# Designing a nanobody against the IS66 accessory protein TnpB

The target is the IS66 family insertion sequence element accessory protein TnpB from Steroidobacter, possibly one domain of it.

Target: MMRPGAEVAVYLCVAPVDGRKQAASLALLVEQSLGRNVFEPALYVFTTRRRDRVRILYWERNGLCLWSKRLEQQQFIWPRSAPGETVTMNGRTLNALLDGFDVFSQGHRELEIRRVG

Starting nanobody, numbered sequentially: QVQLQESGGGLVQAGGSLRLSCKASGITLSLYPTTWYRQAPGKERELVALINRGGGTVTVDSVKGRFTISRDNVQNTVYLEMNNLKPEDTAVYYCNAYRYRDKLRYWGQGTQVTVSS

This is the structural model for those sequences.
């Protein structure tokens, strides 16, 4: 089970992403739609339209990794979407989101919203 | 004026090799994440490989181990080396350059690759 360090950079993609996209297609999305370098040390976080699944894309040493978690009876709490928009957070906030907490409704001070084109 | 020119396509027997080139003028490809796409008749255009500004590369699973993307900064050219070609690799191959910062996308006209059995 992955537990990112509390200070790792996390970029959450607000718009749902097709669950059929594989790691290479998500890497393209990071480069073209989020304007980020997928090979830098950071976690890229996606959900599907049903919001019952989170996938985390990251580069580790010699490979592209794709981690996935599905909630059996609930949905992840996600910010309201605009295409291409990202939320910046750290690993501490991501861990709370992965545990099913609402990290967006309380003015979480480590969150930044960046509109991407 | 920006121009991307693909070359190197053709007819080859299964198991054969080709090297595609994407030569640019009007932009410096080392400043642009660059991708190869392909489109078979009646199908949607699909990602094949990407190379980013730092030289990191990703290839899709269907061609991993057979195709290699690379860049020659002196020649301002991105390559796709294709080995062990299969009939399902038959498509028009397109080069694309897109950088999030300037939001300008450039396509070549494509080069046909036909793999006979």

All structures and binding effects here come from a prediction model and are presumably reasonable guesses, but none is measured.

## Trial 1: lysine in place of Asn52

The binder's Asn52, in CDR2, hydrogen-bonds to target Glu31 and Asn37 and rests against Phe39. Can lysine substitute?

Prediction: The mutation greatly impairs binding, leaving no reliable pose. Lysine could pair with glutamate, but probably cannot reproduce the short amide's bonding geometry.

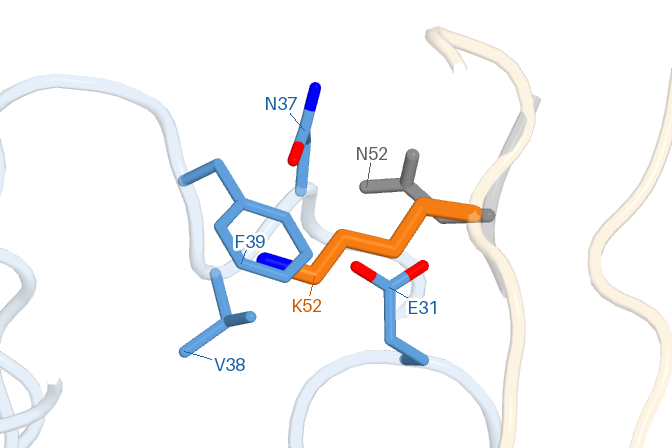
Lysine 52 on the earlier pose near Glu31, Asn37 and Phe39, with old side chains gray, new orange and target residues blue. Each close-up shows one of several predicted models, with close polar atoms joined by dashes; a bond that most other predictions lack is treated as absent in the text.

## Trial 2: leucine in place of Gly56, tryptophan in place of Thr59, serine in place of Arg105

In CDR2, Gly56 grazes target Phe39 and Thr59 grazes Ala24; CDR3's Arg105 hydrogen-bonds to target Gln32. What follows from changing all three?

Prediction: The variant scores far below the running best and cannot be placed confidently. Added bulk or the lost hydrogen bond could be responsible.

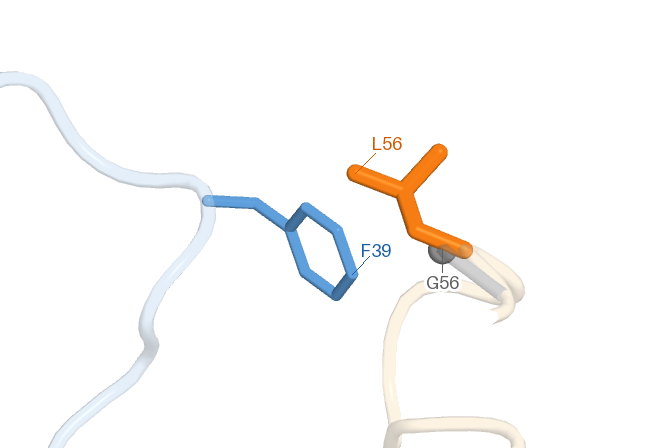
Leucine 56 beside target Phe39.

## Trial 3: lysine in place of Thr35, aspartate in place of Asn52

CDR1's Thr35 lightly touches target Leu28 and Gln32, while Asn52 bonds to Glu31 and Asn37. Do charges suit these positions?

Prediction: The pair is expected to hurt badly, and the pose becomes uncertain. Aspartate may repel Glu31, though lysine could also crowd Leu28.

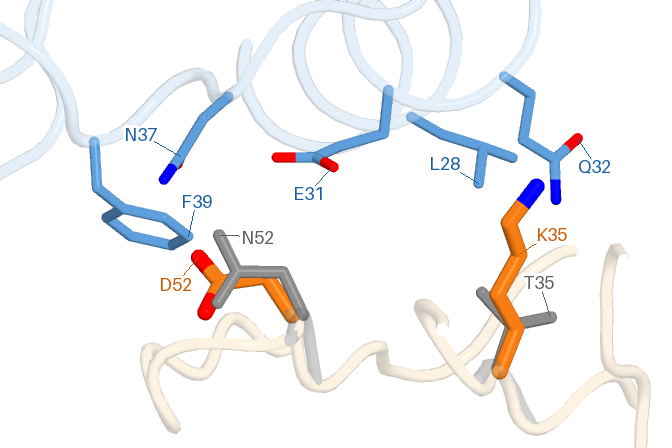
Aspartate 52 and lysine 35 on the earlier pose, near target Leu28, Glu31 and Asn37.

## Trial 4: tyrosine in place of Gly56, isoleucine in place of Val58

Gly56 skims target Phe39, and CDR2's Val58 sits against Ala24, Phe39 and Leu64. How does this hydrophobic patch take larger side chains?

Prediction: This is a much poorer predicted binder, without a dependable pose. Tyrosine may overfill the space or strain a turn that favors glycine.

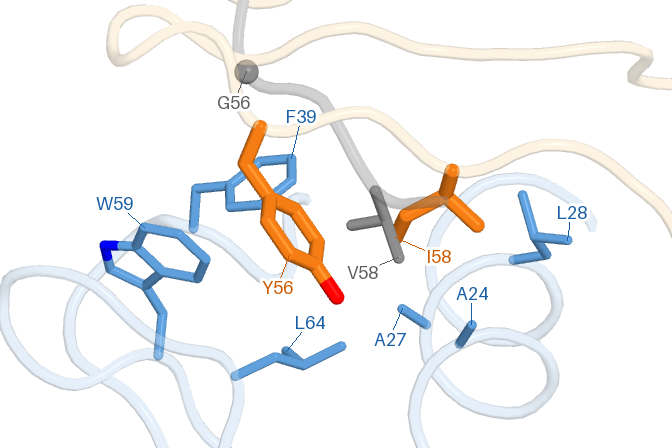
Isoleucine 58 and tyrosine 56 near target Ala24, Phe39 and Leu64.

## Trial 5: valine in place of Pro33, methionine in place of Gly56, alanine in place of Tyr100

CDR1's Pro33 just reaches target Glu31, and Gly56 brushes Phe39. CDR3's Tyr100 lies against target Ser33, Leu34, Gly35 and Val116. What is the net effect?

Prediction: The modelled interface improves, making this the running best. Valine packs against Glu31 and methionine against Phe39, while alanine makes only glancing contact and binder Leu50 loses target Ala27. The new packing may outweigh these losses.

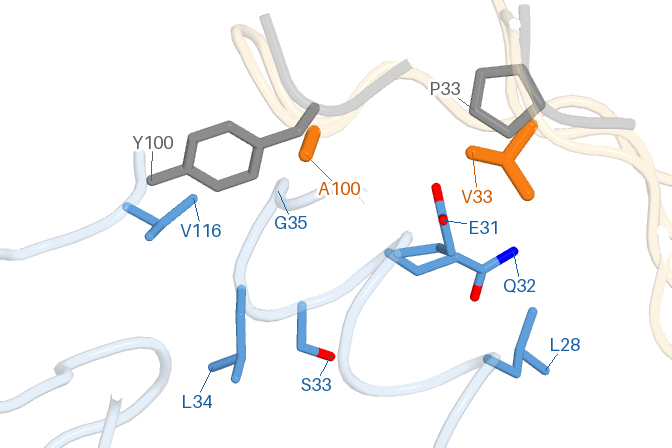
Alanine 100 and valine 33 near target Glu31, Ser33, Leu34 and Val116.

## Trial 6: histidine in place of Thr35, histidine in place of Leu50, serine in place of Tyr98

Thr35 borders target Leu28 and Gln32, which are covered by CDR2's Leu50 and CDR3's Tyr98, respectively. How do these replacements fare against that helix?

Prediction: Binding is greatly impaired, and no trustworthy pose emerges. Losing the ring over Gln32 or crowding position 35 might explain it.

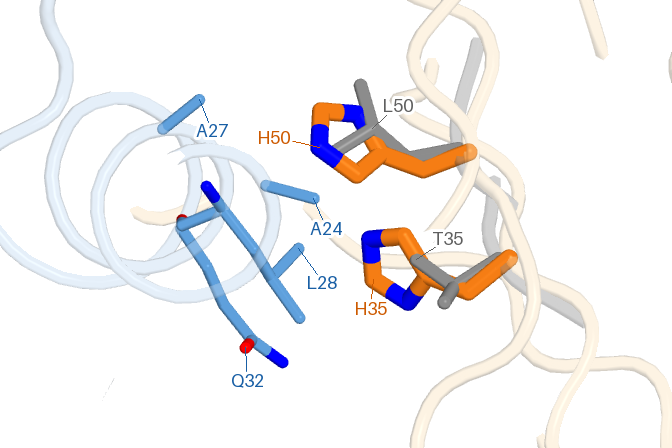
Histidines 50 and 35 near target Leu28 and Gln32.

## Trial 7: glycine in place of Met56

Met56 leans on target Phe39. What happens when that side chain goes?

Prediction: The reversion scores above the running best and is kept, although glycine hardly touches Phe39. Contacts do not explain this; the loop may prefer glycine's flexibility. Methionine was therefore probably not the source of trial 5's gain.

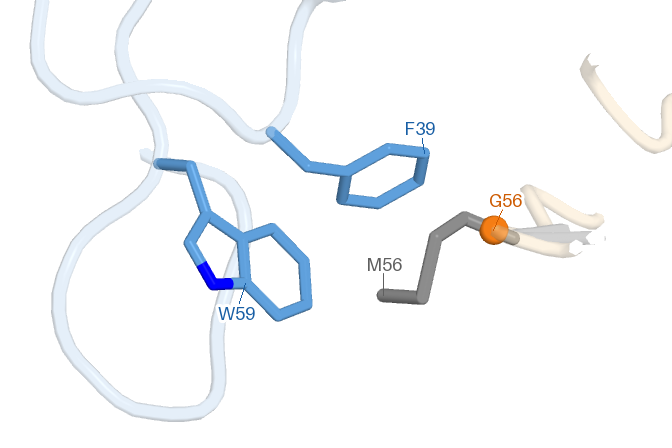
Glycine 56 near target Phe39 and Trp59.

## Trial 8: serine in place of Thr35

Thr35 only brushes target Leu28 and Gln32. Does its methyl group matter?

Prediction: Serine makes a poorer predicted binder. It retains the same faint contacts, so they offer no explanation.

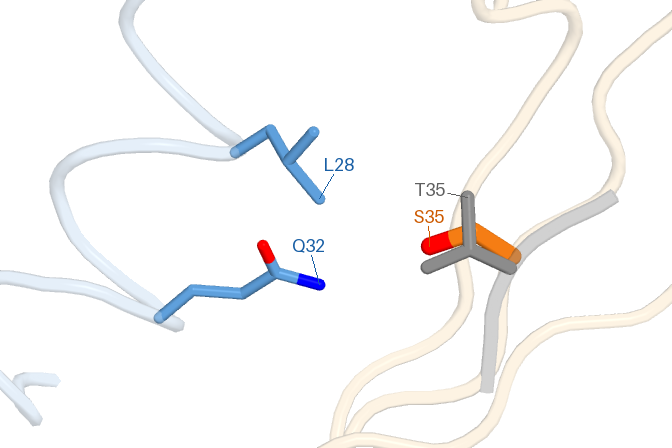
Serine 35 beside target Leu28 and Gln32.

## Trial 9: serine in place of Val33, histidine in place of Tyr98, glycine in place of Arg105

Val33 packs against target Glu31; Tyr98 covers Gln32, and Arg105 hydrogen-bonds to it. What do smaller residues do here?

Prediction: The modelled interface deteriorates. Serine hydrogen-bonds to Glu31 and histidine still covers Gln32, but glycine has no stable contact. The new bond may not repay the loss of arginine's bond and valine's packing.

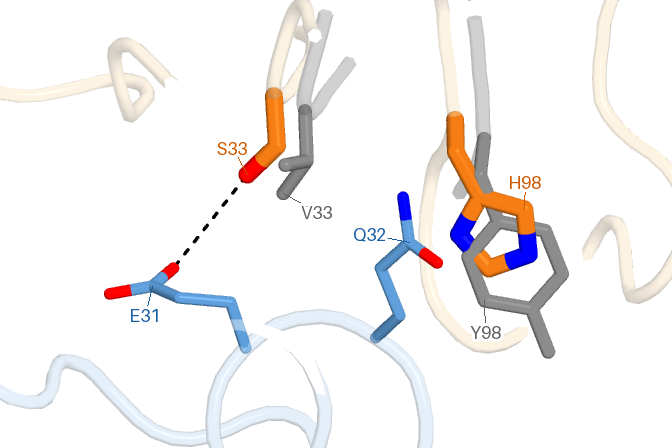
Histidine 98 and serine 33 beside target Glu31 and Gln32.

## Trial 10: lysine in place of Val33, phenylalanine in place of Gly56, histidine in place of Ala100

Val33 meets target Glu31, Gly56 grazes Phe39, and Ala100 skims Glu31, Gln32 and Gly35. What comes of enlarging all three?

Prediction: The variant scores far below the running best and docks differently. Lysine forms a salt bridge with target Glu31 and a hydrogen bond with Asn37, phenylalanine meets Phe39, Trp59 and Leu64, and histidine bonds to Glu40. These attractive contacts belong to another pose, perhaps because the original cannot hold the bulk.

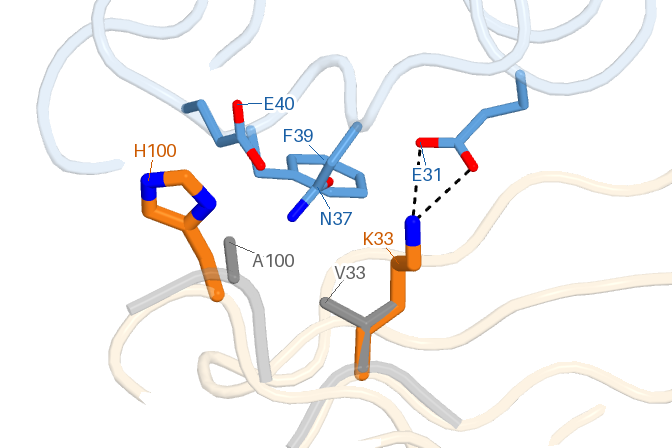
Lysine 33 and histidine 100 near target Glu31, Asn37 and Glu40, with the old binder laid onto the new pose.

## Trial 11: tryptophan in place of Leu50, leucine in place of Asn52, asparagine in place of Tyr98

Leu50 covers target Leu28, Asn52 bonds to Glu31 and Asn37, and Tyr98 covers Gln32. Where does this combination lead?

Prediction: It is expected to hurt severely, with no credible pose. Leucine cannot make asparagine's side-chain hydrogen bonds, though either other mutation could contribute.

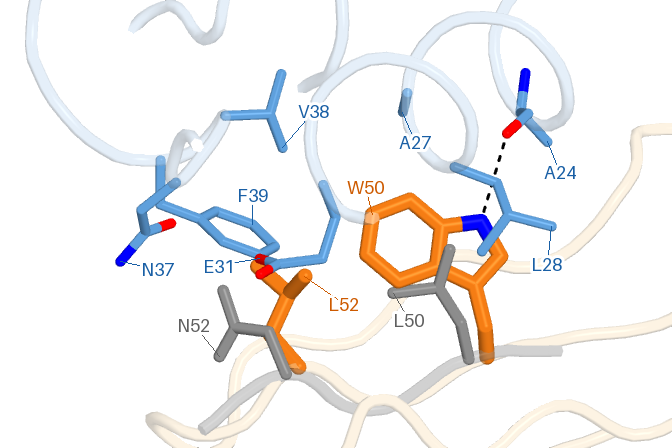
Leucine 52 and tryptophan 50 near target Leu28, Glu31 and Asn37.

## Trial 12: asparagine in place of Thr57, tyrosine in place of Ala100

CDR2's Thr57 grazes target Phe39, and Ala100 skims Glu31, Gln32 and Gly35. How does this pair compare?

Prediction: It improves binding and becomes the running best. Tyrosine again lies against target Ser33, Leu34, Gly35 and Val116, asparagine still only grazes Phe39, and binder Val58 loses target Ala27. The restored ring is the likelier contributor, though neither mutation is tested alone.

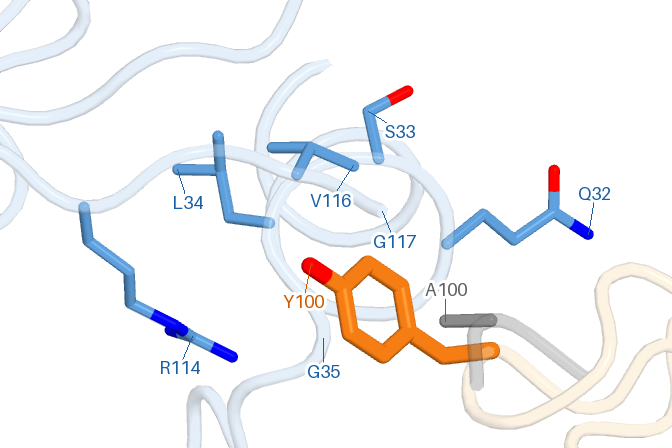
Tyrosine 100 near target Ser33, Leu34, Gly35 and Val116.

## Trial 13: arginine in place of Leu50, proline in place of Lys103

Leu50 rests on target Leu28, and CDR3's Lys103 brushes target Val116 and Gly117. What do a charge and a backbone constraint do?

Prediction: The modelled interface deteriorates sharply, leaving the pose unresolved. Arginine may bury charge against Leu28, or proline may distort CDR3.

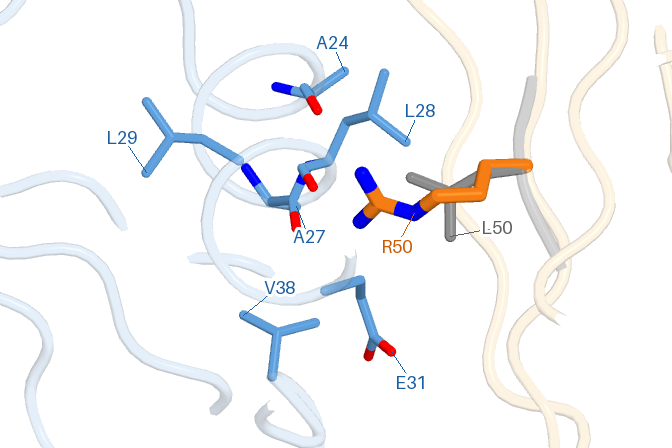
Arginine 50 on the earlier pose, near target Ala24, Ala27 and Leu28.

## Trial 14: serine in place of Thr35, histidine in place of Leu50, isoleucine in place of Arg101

Thr35 skims target Leu28 and Gln32, Leu50 covers Leu28, and CDR3's Arg101 has no lasting contact. How does this trio score?

Prediction: It scores about level with the running best, which stays. Histidine packs against target Ala27 and Leu28 and hydrogen-bonds to the backbone of Ala24 and Leu28. Framework Leu47 shifts from target Ala24 to Ser25; serine's contacts remain faint and isoleucine has no steady ones. Histidine thus seems able to fit, and may offset the cost of serine seen in trial 8.

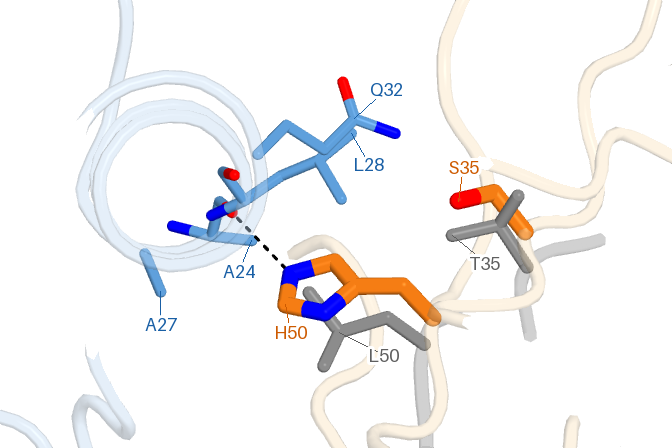
Histidine 50 and serine 35 near target Ala24, Ala27 and Leu28.

## Trial 15: tyrosine in place of Val33, phenylalanine in place of Gly56, glycine in place of Lys103

Val33 sits against target Glu31, Gly56 skims Phe39, and Lys103 grazes Val116 and Gly117. What is expected from two rings and a glycine?

Prediction: The result is a far poorer predicted binder with no settled pose. As in trial 10, bulk at 33 and 56 is a plausible cause.

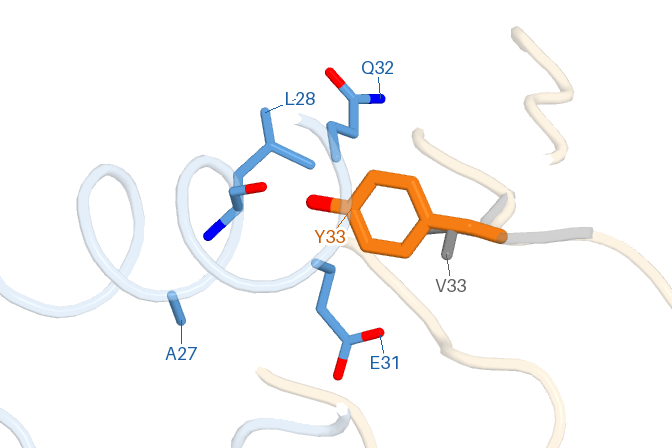
Tyrosine 33 on the earlier pose, near target Leu28 and Glu31.

## Trial 16: threonine in place of Leu50, histidine in place of Tyr100, glutamine in place of Arg101

Leu50 covers target Leu28, Tyr100 spans target Ser33 to Gly35 and Val116, and Arg101 holds no steady contact. What do these polar residues bring?

Prediction: They greatly impair binding, and the model finds no convincing pose. Threonine may be too short to cover Leu28, but its effect is not isolated.

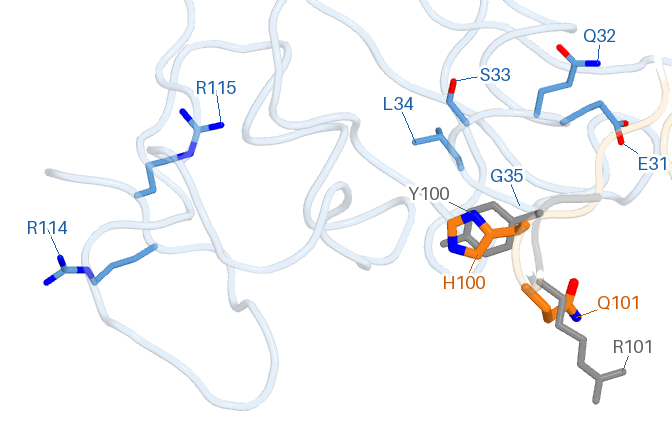
Histidine 100 and glutamine 101 near target Gln32, Ser33 and Leu34.

## Trial 17: isoleucine in place of Val58, histidine in place of Tyr100

Val58 contacts target Ala24, Phe39 and Leu64; Tyr100 contacts target Ser33, Leu34, Gly35 and Val116. Do similar shapes behave differently?

Prediction: Binding is essentially unchanged, and the running best stands. Both residues preserve the packing, and histidine adds hydrogen bonds to the backbone of target Gln32 and Ser33. This tolerance suggests that the other mutations drove the losses in trials 4 and 16.

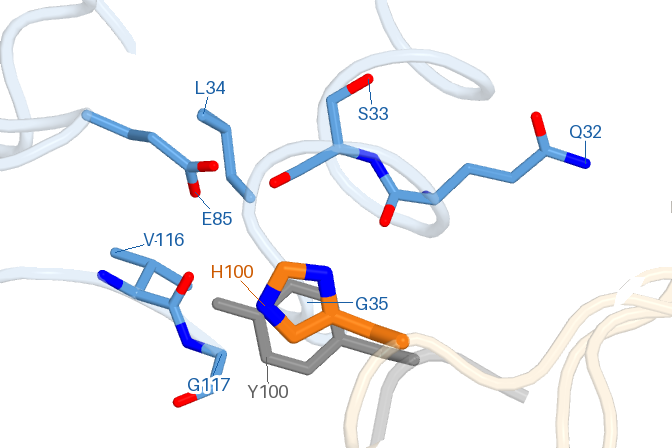
Histidine 100 near target Gln32, Ser33, Leu34 and Val116.

## Trial 18: alanine in place of Val33, arginine in place of Gly56

Val33 presses on target Glu31, while Gly56 just reaches Phe39. What if one shrinks and the other grows?

Prediction: The pair is expected to hurt. Alanine scarcely touches Glu31, arginine packs against Phe39, and binder Tyr98 gains a hydrogen bond to the backbone of target Gln32. Losing valine's packing or glycine's flexibility may outweigh these additions.

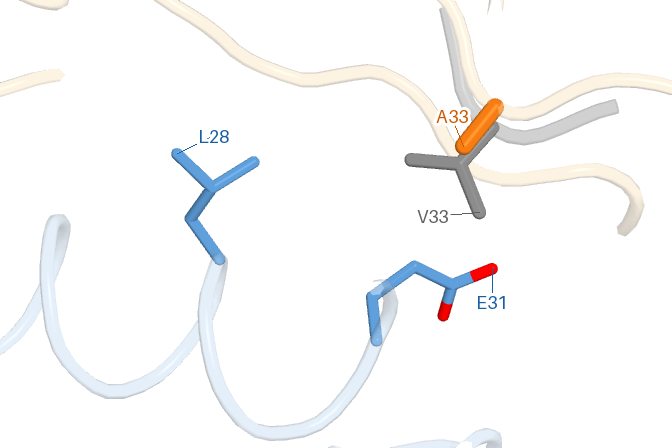
Alanine 33 near target Leu28 and Glu31.

## Trial 19: histidine in place of Val33

Val33 packs against target Glu31. How does a polar ring compare?

Prediction: Histidine scores far below valine and yields no reliable pose. This single mutation suggests that the site has little room, consistent with the lysine and tyrosine variants.

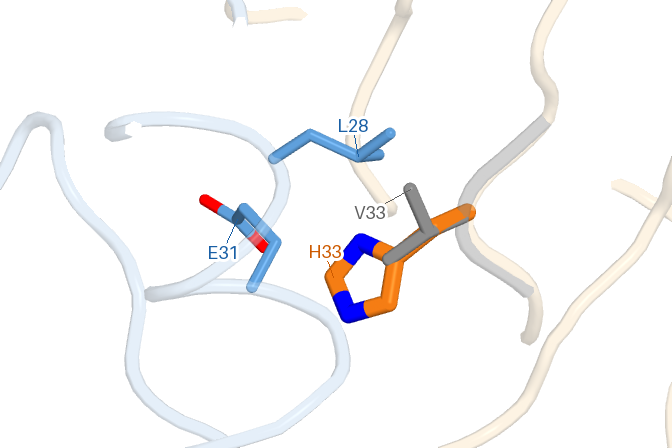
Histidine 33 on the earlier pose, near target Leu28 and Glu31.

## The overall best

The design from trial 12 is a far better predicted binder than the start, with a confidently modelled interface. It carries valine in place of Pro33 and asparagine in place of Thr57.

Final nanobody: QVQLQESGGGLVQAGGSLRLSCKASGITLSLYVTTWYRQAPGKERELVALINRGGGNVTVDSVKGRFTISRDNVQNTVYLEMNNLKPEDTAVYYCNAYRYRDKLRYWGQGTQVTVSS

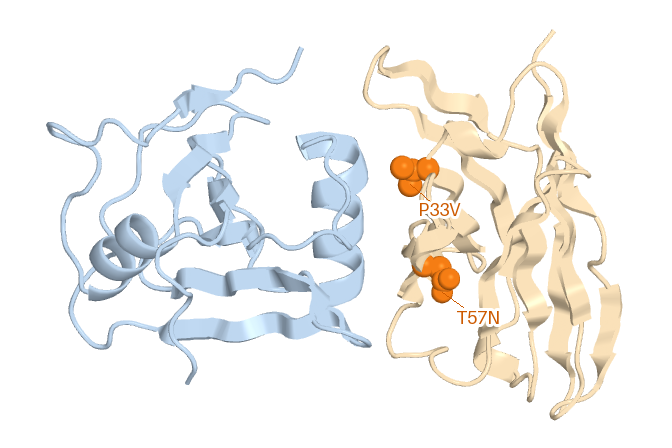
The final complex, with the target pale blue, the binder pale orange and side chains that differ from the start as orange spheres.

## What this target wants

The predictions favor close packing along the target helix from Ala24 to Leu34, secured by hydrogen bonds. Binder Asn52 bonds to target Glu31 and Asn37, and every variant replacing it scores far lower. Compact valine at 33 fits against Glu31. Binder Tyr98 and Arg105 hold Gln32, although neither is mutated alone.

Binder Leu47 and Leu50 cover target Leu28, with histidine apparently tolerated at 50. Position 58 takes valine or isoleucine against Ala24, Phe39 and Leu64. Position 100 suits a ring, tyrosine or histidine, over target Ser33 to Gly35 and Val116.

The predictions also favor keeping the binder's Gly56 and Thr35. They argue against bulk at 33, 35 or 56 and, less directly, against arginine, tryptophan or threonine at 50. Extra contacts, even a salt bridge, do not by themselves make a better predicted binder.